Target, bacterial phosphopantetheine adenylyltransferase: MKVAVYPGSFDPITYGHMDIAKRALKVFDRLIILISINPSKKTMFTPEERVEMVKEALKPCIDKIEVVISNELSVKATKQLGATHLIRGLRAMTDFEYEFQLTHTNRVIEKEIDSVFFMTDNKYSFLSSTTVKEIALFKGELGPFVPDFIEKIIKEKLNY

Starting minibinder: MDRLERSIRSIRDAFEAFKEAYERRLSGDDDDDEEEEELFESGNAVLRRSSGKDFDLILIIRNN

Predicted structure:
């Protein structure tokens, strides 16, 4: 049984995240979605809200998914959860030098954890939670970027 | 050249190969539907093109 960890803020989860999770489940038997807590980062949603959004977004494959909250380094949490692989999704906006440096750092911290990178579908190449939040600040249409239920949650939170 | 230096270089080369393959896909130049194959392997790094329903590029950085 191969288990991987997909870390992120998921604030909110987007179609890009869902695409990477789907691709990972073609390679791995189970996927742990790790909602990372960074106290220095402002988020739109609480960790608990993000857990529920992730579970609903990935409902078709929920039997293969576990969603957890962690304030540990992702590579440490990966080992603690009994997984062997840490997943990253790459896009057109990806800072490849940053990803290289992070990979090297993670290997130093936890030598037993392999890193695996997936590309998103071309249609999500420029999509991020930051992009969603920026469009939402101007009350723009979010349907191309997130499922309808997430669009509704965002619109209610921001009084569209 | 020592083992650490070779490992760092092989991983960097793998990331560059991955970046080039991704840029080709974004531009539409990479339409090849071939079976899964290894596009690059060097030391601790493997870049693969996944065949099947969804075309994928997968980069794996292995532990030594």
């Amino acid at each position: 049984m191969k288990v991987a960890v997909y870390p992120g803020s998921f604030d909110p989860i987007t179609y890009g995240h869902m695409d990477i999770a789907k691709r990972a489940l073609k390679v791995f038997d189970r996927l742990i979605i790790l909602i990372s807590i960074n106290p220095s980062k402002k988020t739109m949603f609480t960790p608990e809200e993000r857990v529920e959004m992730v579970k609903e977004a990935l409902k078709p494959c929920i039997d293969k998914i576990e969603v957890v909250i962690s304030n540990e380094l992702s590579v440490k949490a990966t080992k603690q959860l009994g997984a062997t692989h840490l997943i990253r999704g790459l896009r057109a906006m990806t800072d490849f030098e940053y990803e290289f440096q992070l990979t090297h750092t993670n290997r130093v911290i936890e030598k037993e954890i392999d890193s695996v990178f997936f590309m998103t579908d071309n249609k999500y190449s420029f999509l991020s939670s930051t992009t969603v939040k920026e469009i939402a600040l101007f009350k723009g249409e979010l349907g191309p970027f997130v499922p309808d239920f997430i669009e509704k949650i965002i619109k209610e939170k921001l009084n569209y | 050249m020592d083992r650490l230096e070779r490992s760092i270089r092989s991983i960097r080369d793998a990331f560059e190969a991955f970046k080039e393959a991704y840029e080709r896909r974004l531009s539409g130049d990479d339409d090849d539907d071939e079976e899964e194959e290894e596009l690059f392997e060097s030391g601790n790094a493997v870049l693969r093109r996944s065949s099947g329903k969804d075309f994928d590029l997968i980069l794996i950085i292995r532990n030594n």

All complex structures, and the binding effects inferred from them, were computed rather than measured.

## Candidate 1

Two substitutions were made in binder strand 3: leucine 59 to tyrosine and isoleucine 61 to lysine. Leu59 had rested against target Phe117 and paired with its backbone, while Ile61 had contacted target Thr103, Arg107 and Phe117 and paired with Ser115. The modelled interface deteriorated, and the starting sequence remained the working design. The candidate could not be placed reliably, perhaps because added bulk or charge disturbed the strand pairing.

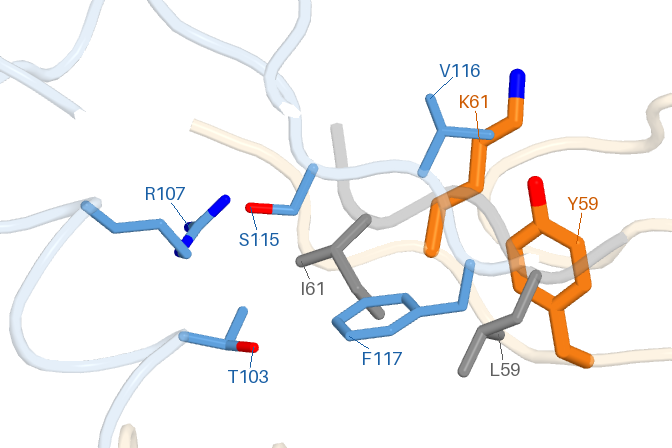
Binder substitutions leucine 59 to tyrosine and isoleucine 61 to lysine, overlaid on the earlier pose (old side chains gray, new orange), with target Thr103, Arg107 and Phe117 (blue). The close-ups each come from a single predicted structure, whose polar contacts are dashed; the text goes by what most predictions agree on, which may be fewer bonds.

## Candidate 2

This candidate changed alanine 21 to valine in helix 1 and phenylalanine 55 to glutamine in a loop. Ala21 had grazed target Met119, and the Phe55 backbone had hydrogen-bonded to target Arg23. Predicted binding was essentially unchanged, and neither substitution was kept. Neither new residue made lasting contact, suggesting that both side chains were peripheral.

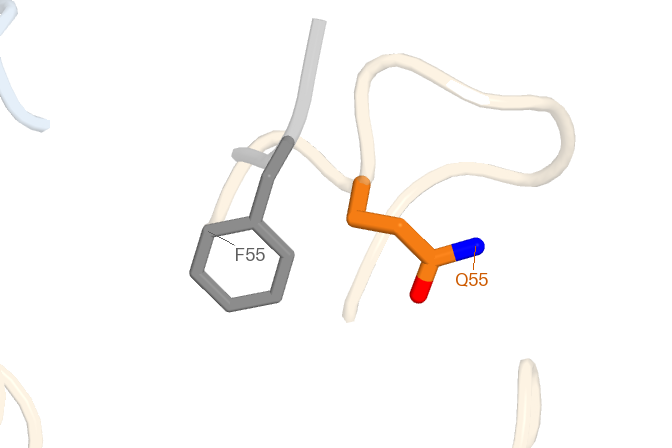
Binder phenylalanine 55 to glutamine, with no target residue near enough to show.

## Candidate 3

Helix 1 received isoleucine 8 to glutamine and phenylalanine 15 to valine. Ile8 had touched target His104, and Phe15 had lain among target Glu99, Phe100, Thr103 and Phe117. The result was a poorer predicted binder and was discarded. Its position on the target was uncertain, plausibly because both substitutions removed nonpolar surface from the contacting face.

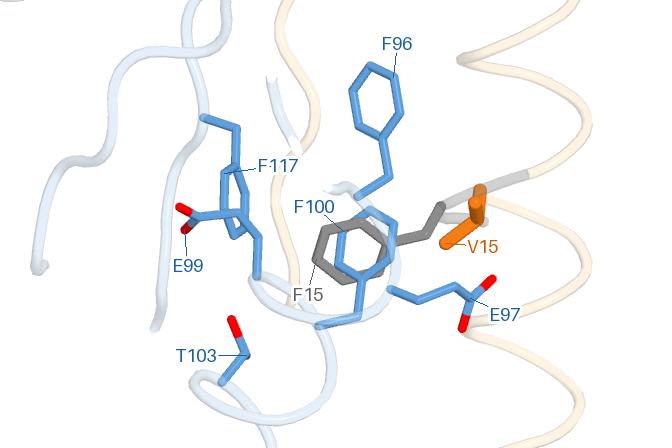
Binder phenylalanine 15 to valine, with target Glu99, Phe100, Thr103 and Phe117.

## Candidate 4

Serine 7 to aspartate, in helix 1, was paired with phenylalanine 55 to lysine. Ser7 had only brushed target Arg107, and Phe55 had reached target Arg23 through its backbone. The modelled interface improved, and this became the working design. Asp7 formed a salt bridge with target Arg107, whereas Lys55 had no persistent partner. The new charge pair was the likelier cause, although it was not tested alone.

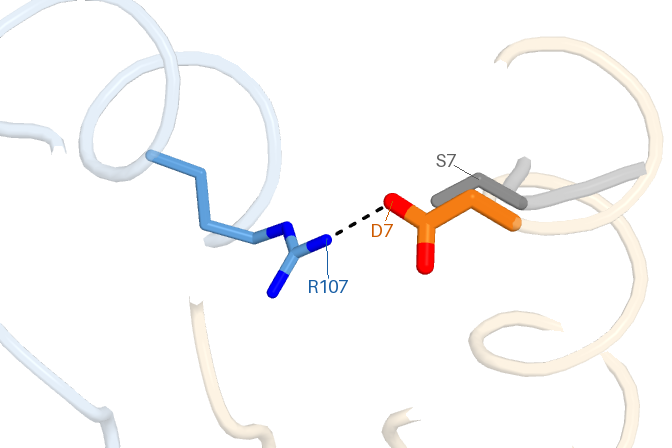
Binder serine 7 to aspartate, with target Arg107.

## Candidate 5

The substitutions were isoleucine 8 to tyrosine and phenylalanine 18 to tryptophan, both in helix 1. Ile8 had contacted target Phe100 and His104, and Phe18 target Leu90, Phe96 and Met119. This candidate was a poorer predicted binder and was set aside. The larger side chains kept the same partners, but other contacts disappeared, including that of binder Ile61 with target Phe117. The extra bulk may have shifted the binder.

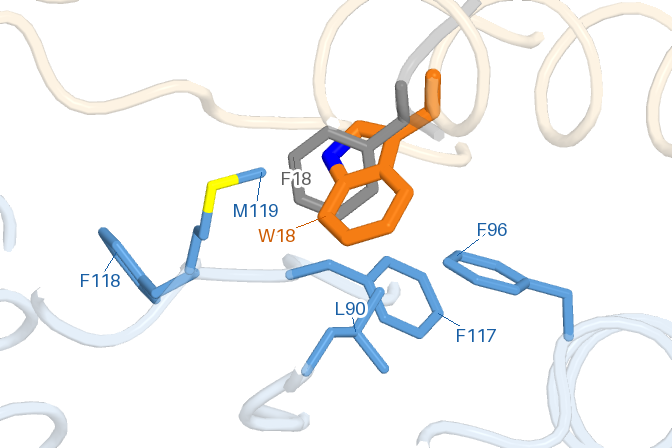
Binder phenylalanine 18 to tryptophan, with target Leu90, Phe96 and Met119.

## Candidate 6

Glutamate 38 to valine, in strand 1, accompanied valine 46 to threonine, in strand 2. Neither original residue had consistently touched the target. The pair gave a better predicted binder and was carried forward. Neither new residue engaged the target, but binder Arg25 lost both its unfavorable approach to target Arg23 and its hydrogen bonds to target Thr120 and Asn122. The contacts did not clearly explain the gain.

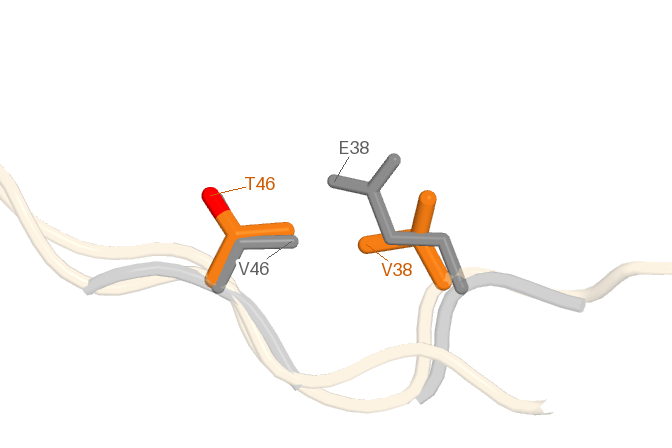
Binder glutamate 38 to valine and valine 46 to threonine, with no target residue near enough to show.

## Candidate 7

Phenylalanine 15 to methionine was combined with the loop substitution aspartate 56 to glutamine. Phe15 had contacted target Glu99, Phe100, Thr103 and Phe117, and Asp56 had formed salt bridges with target Arg23 and Lys26. The modelled interface deteriorated sharply, so both were dropped. Met15 retained only target Glu99 and Phe117, while neutral Gln56 hydrogen-bonded to target Arg23. Reduced packing and lost charge pairing probably both contributed.

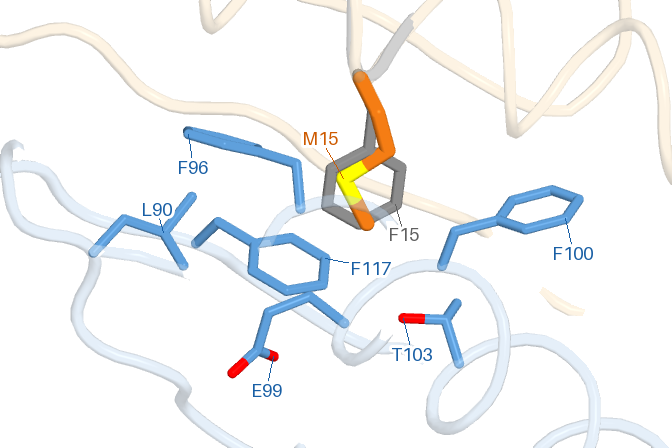
Binder phenylalanine 15 to methionine, with target Glu99, Phe100, Thr103 and Phe117.

## Candidate 8

Phenylalanine 15 to methionine was next made alone, removing the ring between the target helix and target Phe117. It yielded a poorer predicted binder and was not retained. Met15 missed target Thr103, and binder Phe18 lost target Phe96, suggesting that a flexible chain filled this site less well than a ring. The milder decline than in candidate 7 implied that binder Asp56 also mattered.

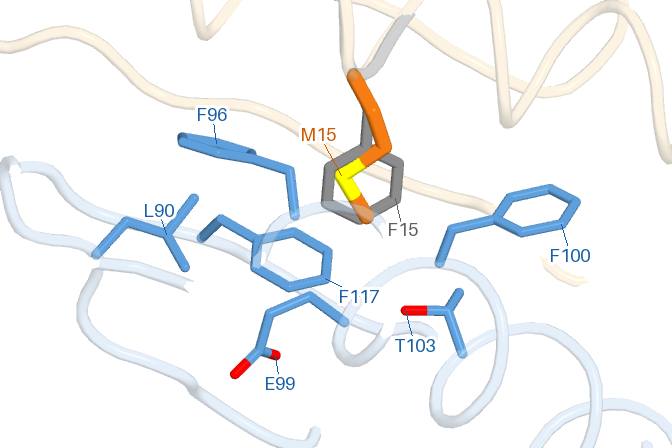
Binder phenylalanine 15 to methionine alone, with target Phe96, Phe100, Thr103 and Phe117.

## Candidate 9

This candidate carried tyrosine 22 to tryptophan, in helix 1, and isoleucine 61 to valine. Tyr22 had leaned on target Ala92 and Met119, and Ile61 on target Thr103, Arg107 and Phe117. The modelled interface held level, and the working design stayed. Trp22 kept the same partners, while Val61 lost target Phe117 but preserved its backbone pairing. Together, these conservative changes appeared tolerable.

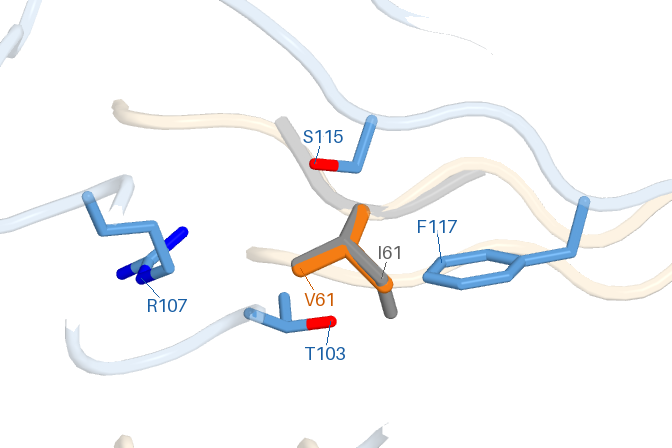
Binder isoleucine 61 to valine, with target Thr103, Arg107, Ser115 and Phe117.

## Candidate 10

The sole substitution was leucine 59 to lysine, at the strand position that met target Phe117 through both backbone and side chain. A far poorer predicted binder resulted and was rejected. No dependable binding arrangement emerged, probably because burying a charge at this nonpolar site was costly.

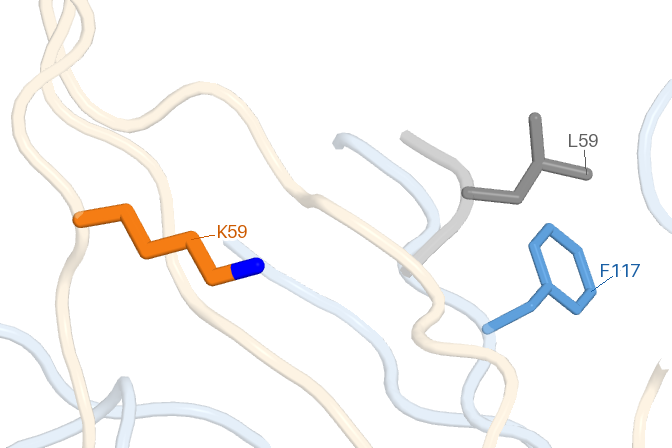
Binder leucine 59 to lysine, overlaid on the earlier pose, with target Phe117.

## Candidate 11

Arginine 25 to serine, in helix 1, was made with leucine 59 to tyrosine. Arg25 had just reached target Asn122, and Leu59 had adjoined target Phe117. The modelled interface deteriorated greatly, and neither was adopted. The binder's placement was unresolved, as in candidate 1, which cast suspicion on the shared Tyr59 without isolating it.

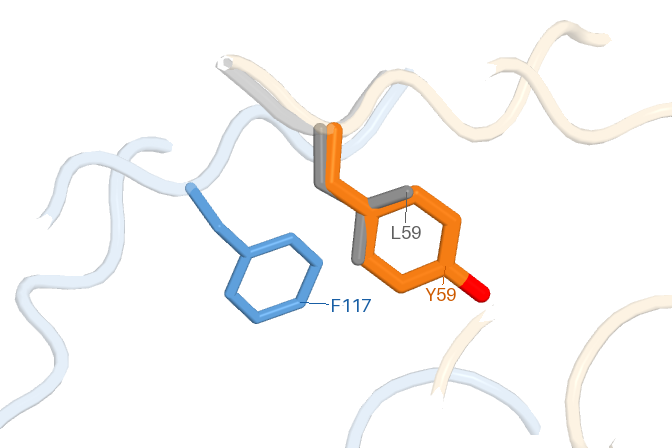
Binder leucine 59 to tyrosine, with target Phe117.

## Candidate 12

Arginine 12 to tryptophan, in helix 1, was coupled with arginine 62 to lysine, in the terminal loop. Arg12 had touched target Phe100, while Arg62 had contacted target Asp114 and, through its backbone, target Arg107. The candidate proved a poorer predicted binder and was discarded. Trp12 added contact with target Glu97 and Lys62 kept both interactions, so the contacts left the decline unexplained.

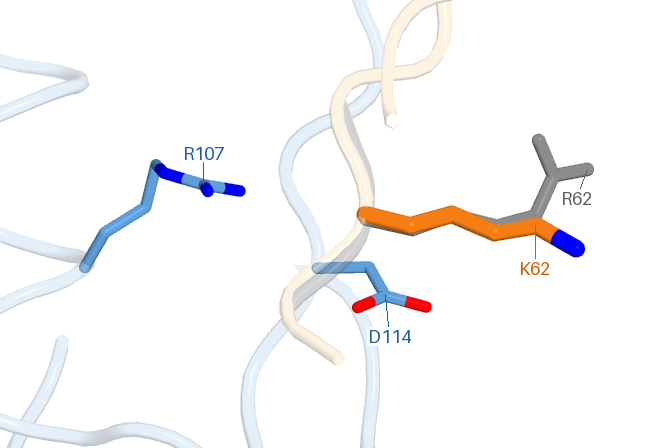
Binder arginine 62 to lysine, with target Arg107 and Asp114.

## Candidate 13

Helix 1 was altered by phenylalanine 18 to arginine and tyrosine 22 to asparagine. Together, the two rings had covered target Leu90, Ala92, Phe96 and Met119. This was a much poorer predicted binder and was not kept. It had no well-defined position on the target, consistent with polar side chains being ill suited to this hydrophobic patch.

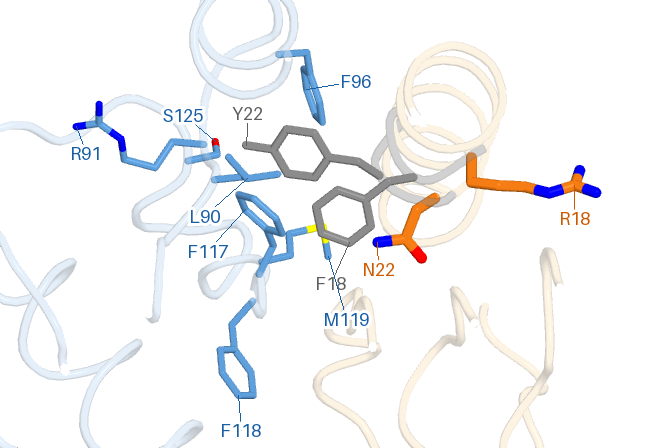
Binder phenylalanine 18 to arginine and tyrosine 22 to asparagine, overlaid on the earlier pose, with target Leu90, Phe96 and Met119.

## Candidate 14

Phenylalanine 15 to glutamine and leucine 59 to tyrosine replaced two binder residues that had converged on target Phe117. The modelled interface deteriorated markedly, leaving the working design in place. No reliable complex was predicted. Polarity at one position, bulk at the other, or both may have spoiled packing around the target ring.

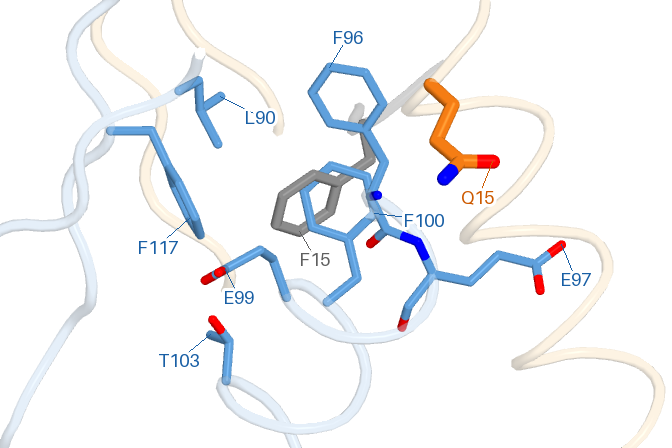
Binder phenylalanine 15 to glutamine, with target Glu99, Phe100, Thr103 and Phe117.

## Candidate 15

Isoleucine 11 to glutamine, in helix 1, came with leucine 59 to tryptophan. Ile11 had lain against target Phe100 and Arg107, and Leu59 against target Phe117. The pair produced a far poorer predicted binder and was dropped. Its placement was doubtful, possibly because glutamine weakened nonpolar packing or tryptophan crowded the paired strands.

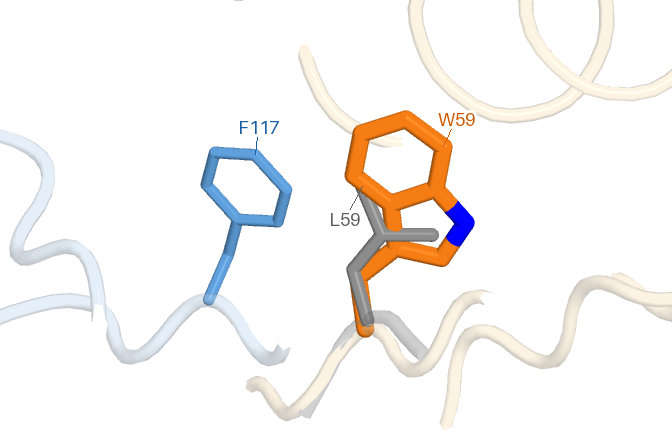
Binder leucine 59 to tryptophan, with target Phe117.

## Candidate 16

This candidate combined leucine 4 to glutamate, in helix 1, with leucine 57 to tyrosine, in strand 3. Leu4 had skimmed target His104, and Leu57 had contacted target Met119. The modelled interface improved, and both entered the working design. Glu4 formed a salt bridge with target Arg107, which lost contact with binder Ile11, Ile61 and Arg62, while Tyr57 stayed on target Met119. Either the added charge pair or the broader ring could have helped.

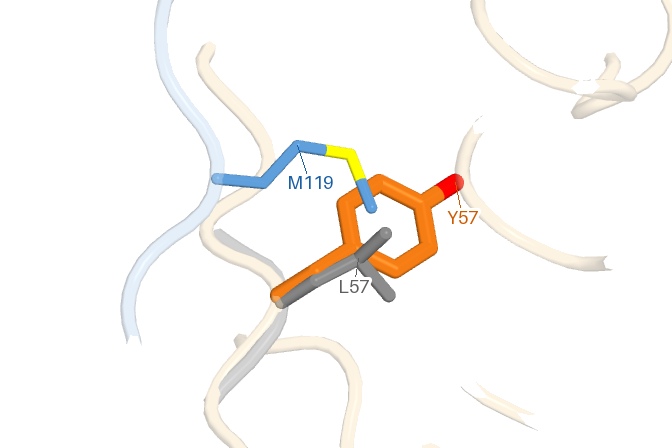
Binder leucine 57 to tyrosine, with target Met119.

## Candidate 17

Arginine 25 to lysine was tested alone. In the working design, Arg25 had touched target Met119 and hydrogen-bonded to target Asn122, but lay near the positive charge of target Arg23. The candidate was a better predicted binder and became the working design. Lys25 kept both partners, added a hydrogen bond to the target Thr120 backbone and stayed clear of target Arg23. Because lysine is also positive, the gain probably reflected better placement of the charge.

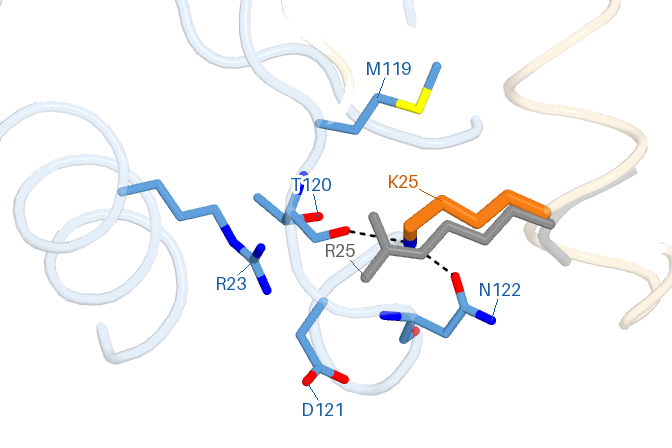
Binder arginine 25 to lysine, with target Arg23, Met119, Thr120 and Asn122.

## Candidate 18

Arginine 62 to histidine changed a loop residue that had rested on target Asp114. Predicted binding stayed about the same, and the substitution was not adopted. His62 kept that contact and made a backbone hydrogen bond to target Arg107, while binder Glu4 lost its salt bridge there. The two effects may have cancelled.

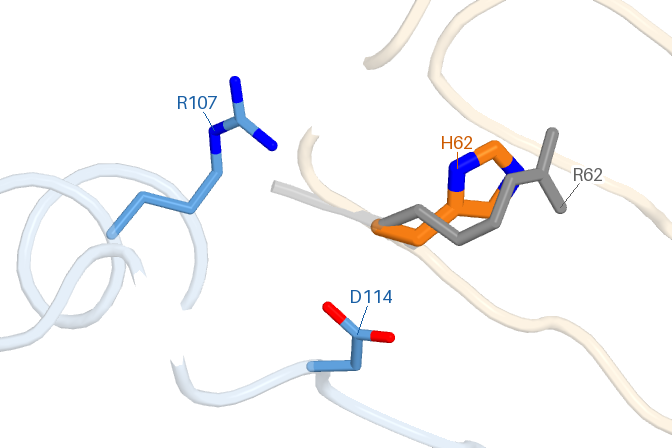
Binder arginine 62 to histidine, with target Arg107 and Asp114.

## Candidate 19

Lysine 25 to arginine and tyrosine 57 to leucine restored two starting residues. Lys25 and Tyr57 had both contacted target Met119, and Lys25 had hydrogen-bonded to target Thr120 and Asn122. The modelled interface deteriorated, so the working design was retained. Both restored residues made only marginal contact, and binder Tyr22 lost target Leu90, suggesting that this end of the interface had loosened.

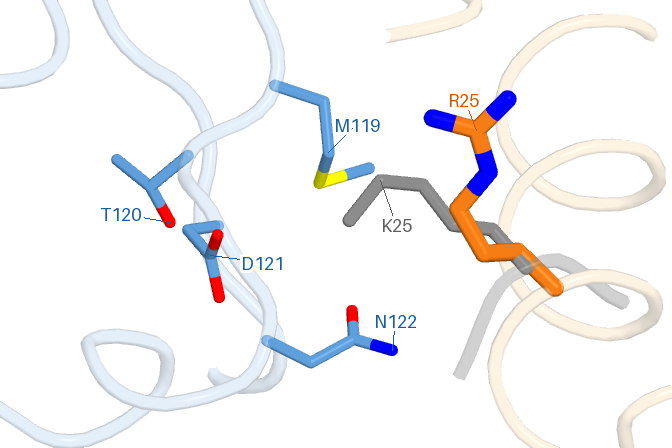
Binder lysine 25 to arginine, with target Met119, Thr120, Asp121 and Asn122.

## Final design and target preferences

Candidate 17 was the best overall, and a far better predicted binder than the starting design. Its confidently modelled complex carried the new binder residues Glu4, Asp7, Lys25, Val38, Thr46, Lys55 and Tyr57.

Final sequence: MDREERDIRSIRDAFEAFKEAYERKLSGDDDDDEEEEVLFESGNATLRRSSGKDKDYILIIRNN

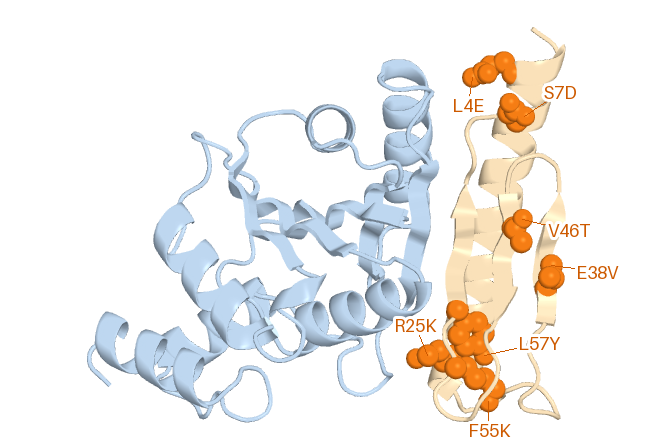
The final complex, with the target pale blue, the binder pale orange and side chains that differ from the start as orange spheres.

The predictions favored a nonpolar core built from a binder helix and strand. On the helix, Ile8 and Ile11 met target Phe100, and aromatic residues at 15, 18 and 22 covered the surface around target Leu90, Phe96, Phe117 and Met119. Phenylalanine was preferred to methionine at 15. The strand paired with the backbone of target Ser115 and Phe117, and suited leucine at 59 and a branched nonpolar residue at 61, with Tyr57 against target Met119.

Around this core, the favored designs placed acidic residues at binder positions 4 and 7 facing target Arg107, aspartate at 56 facing target Arg23 and Lys26, and lysine at 25 reaching target Thr120 and Asn122. The predictions argued most directly against lysine at binder position 59. Paired substitutions, whose individual effects remained uncertain, also disfavored large aromatics at 59, extra bulk at 8 and 18, and polar or charged replacements at 8, 11, 15, 18, 22 and 61.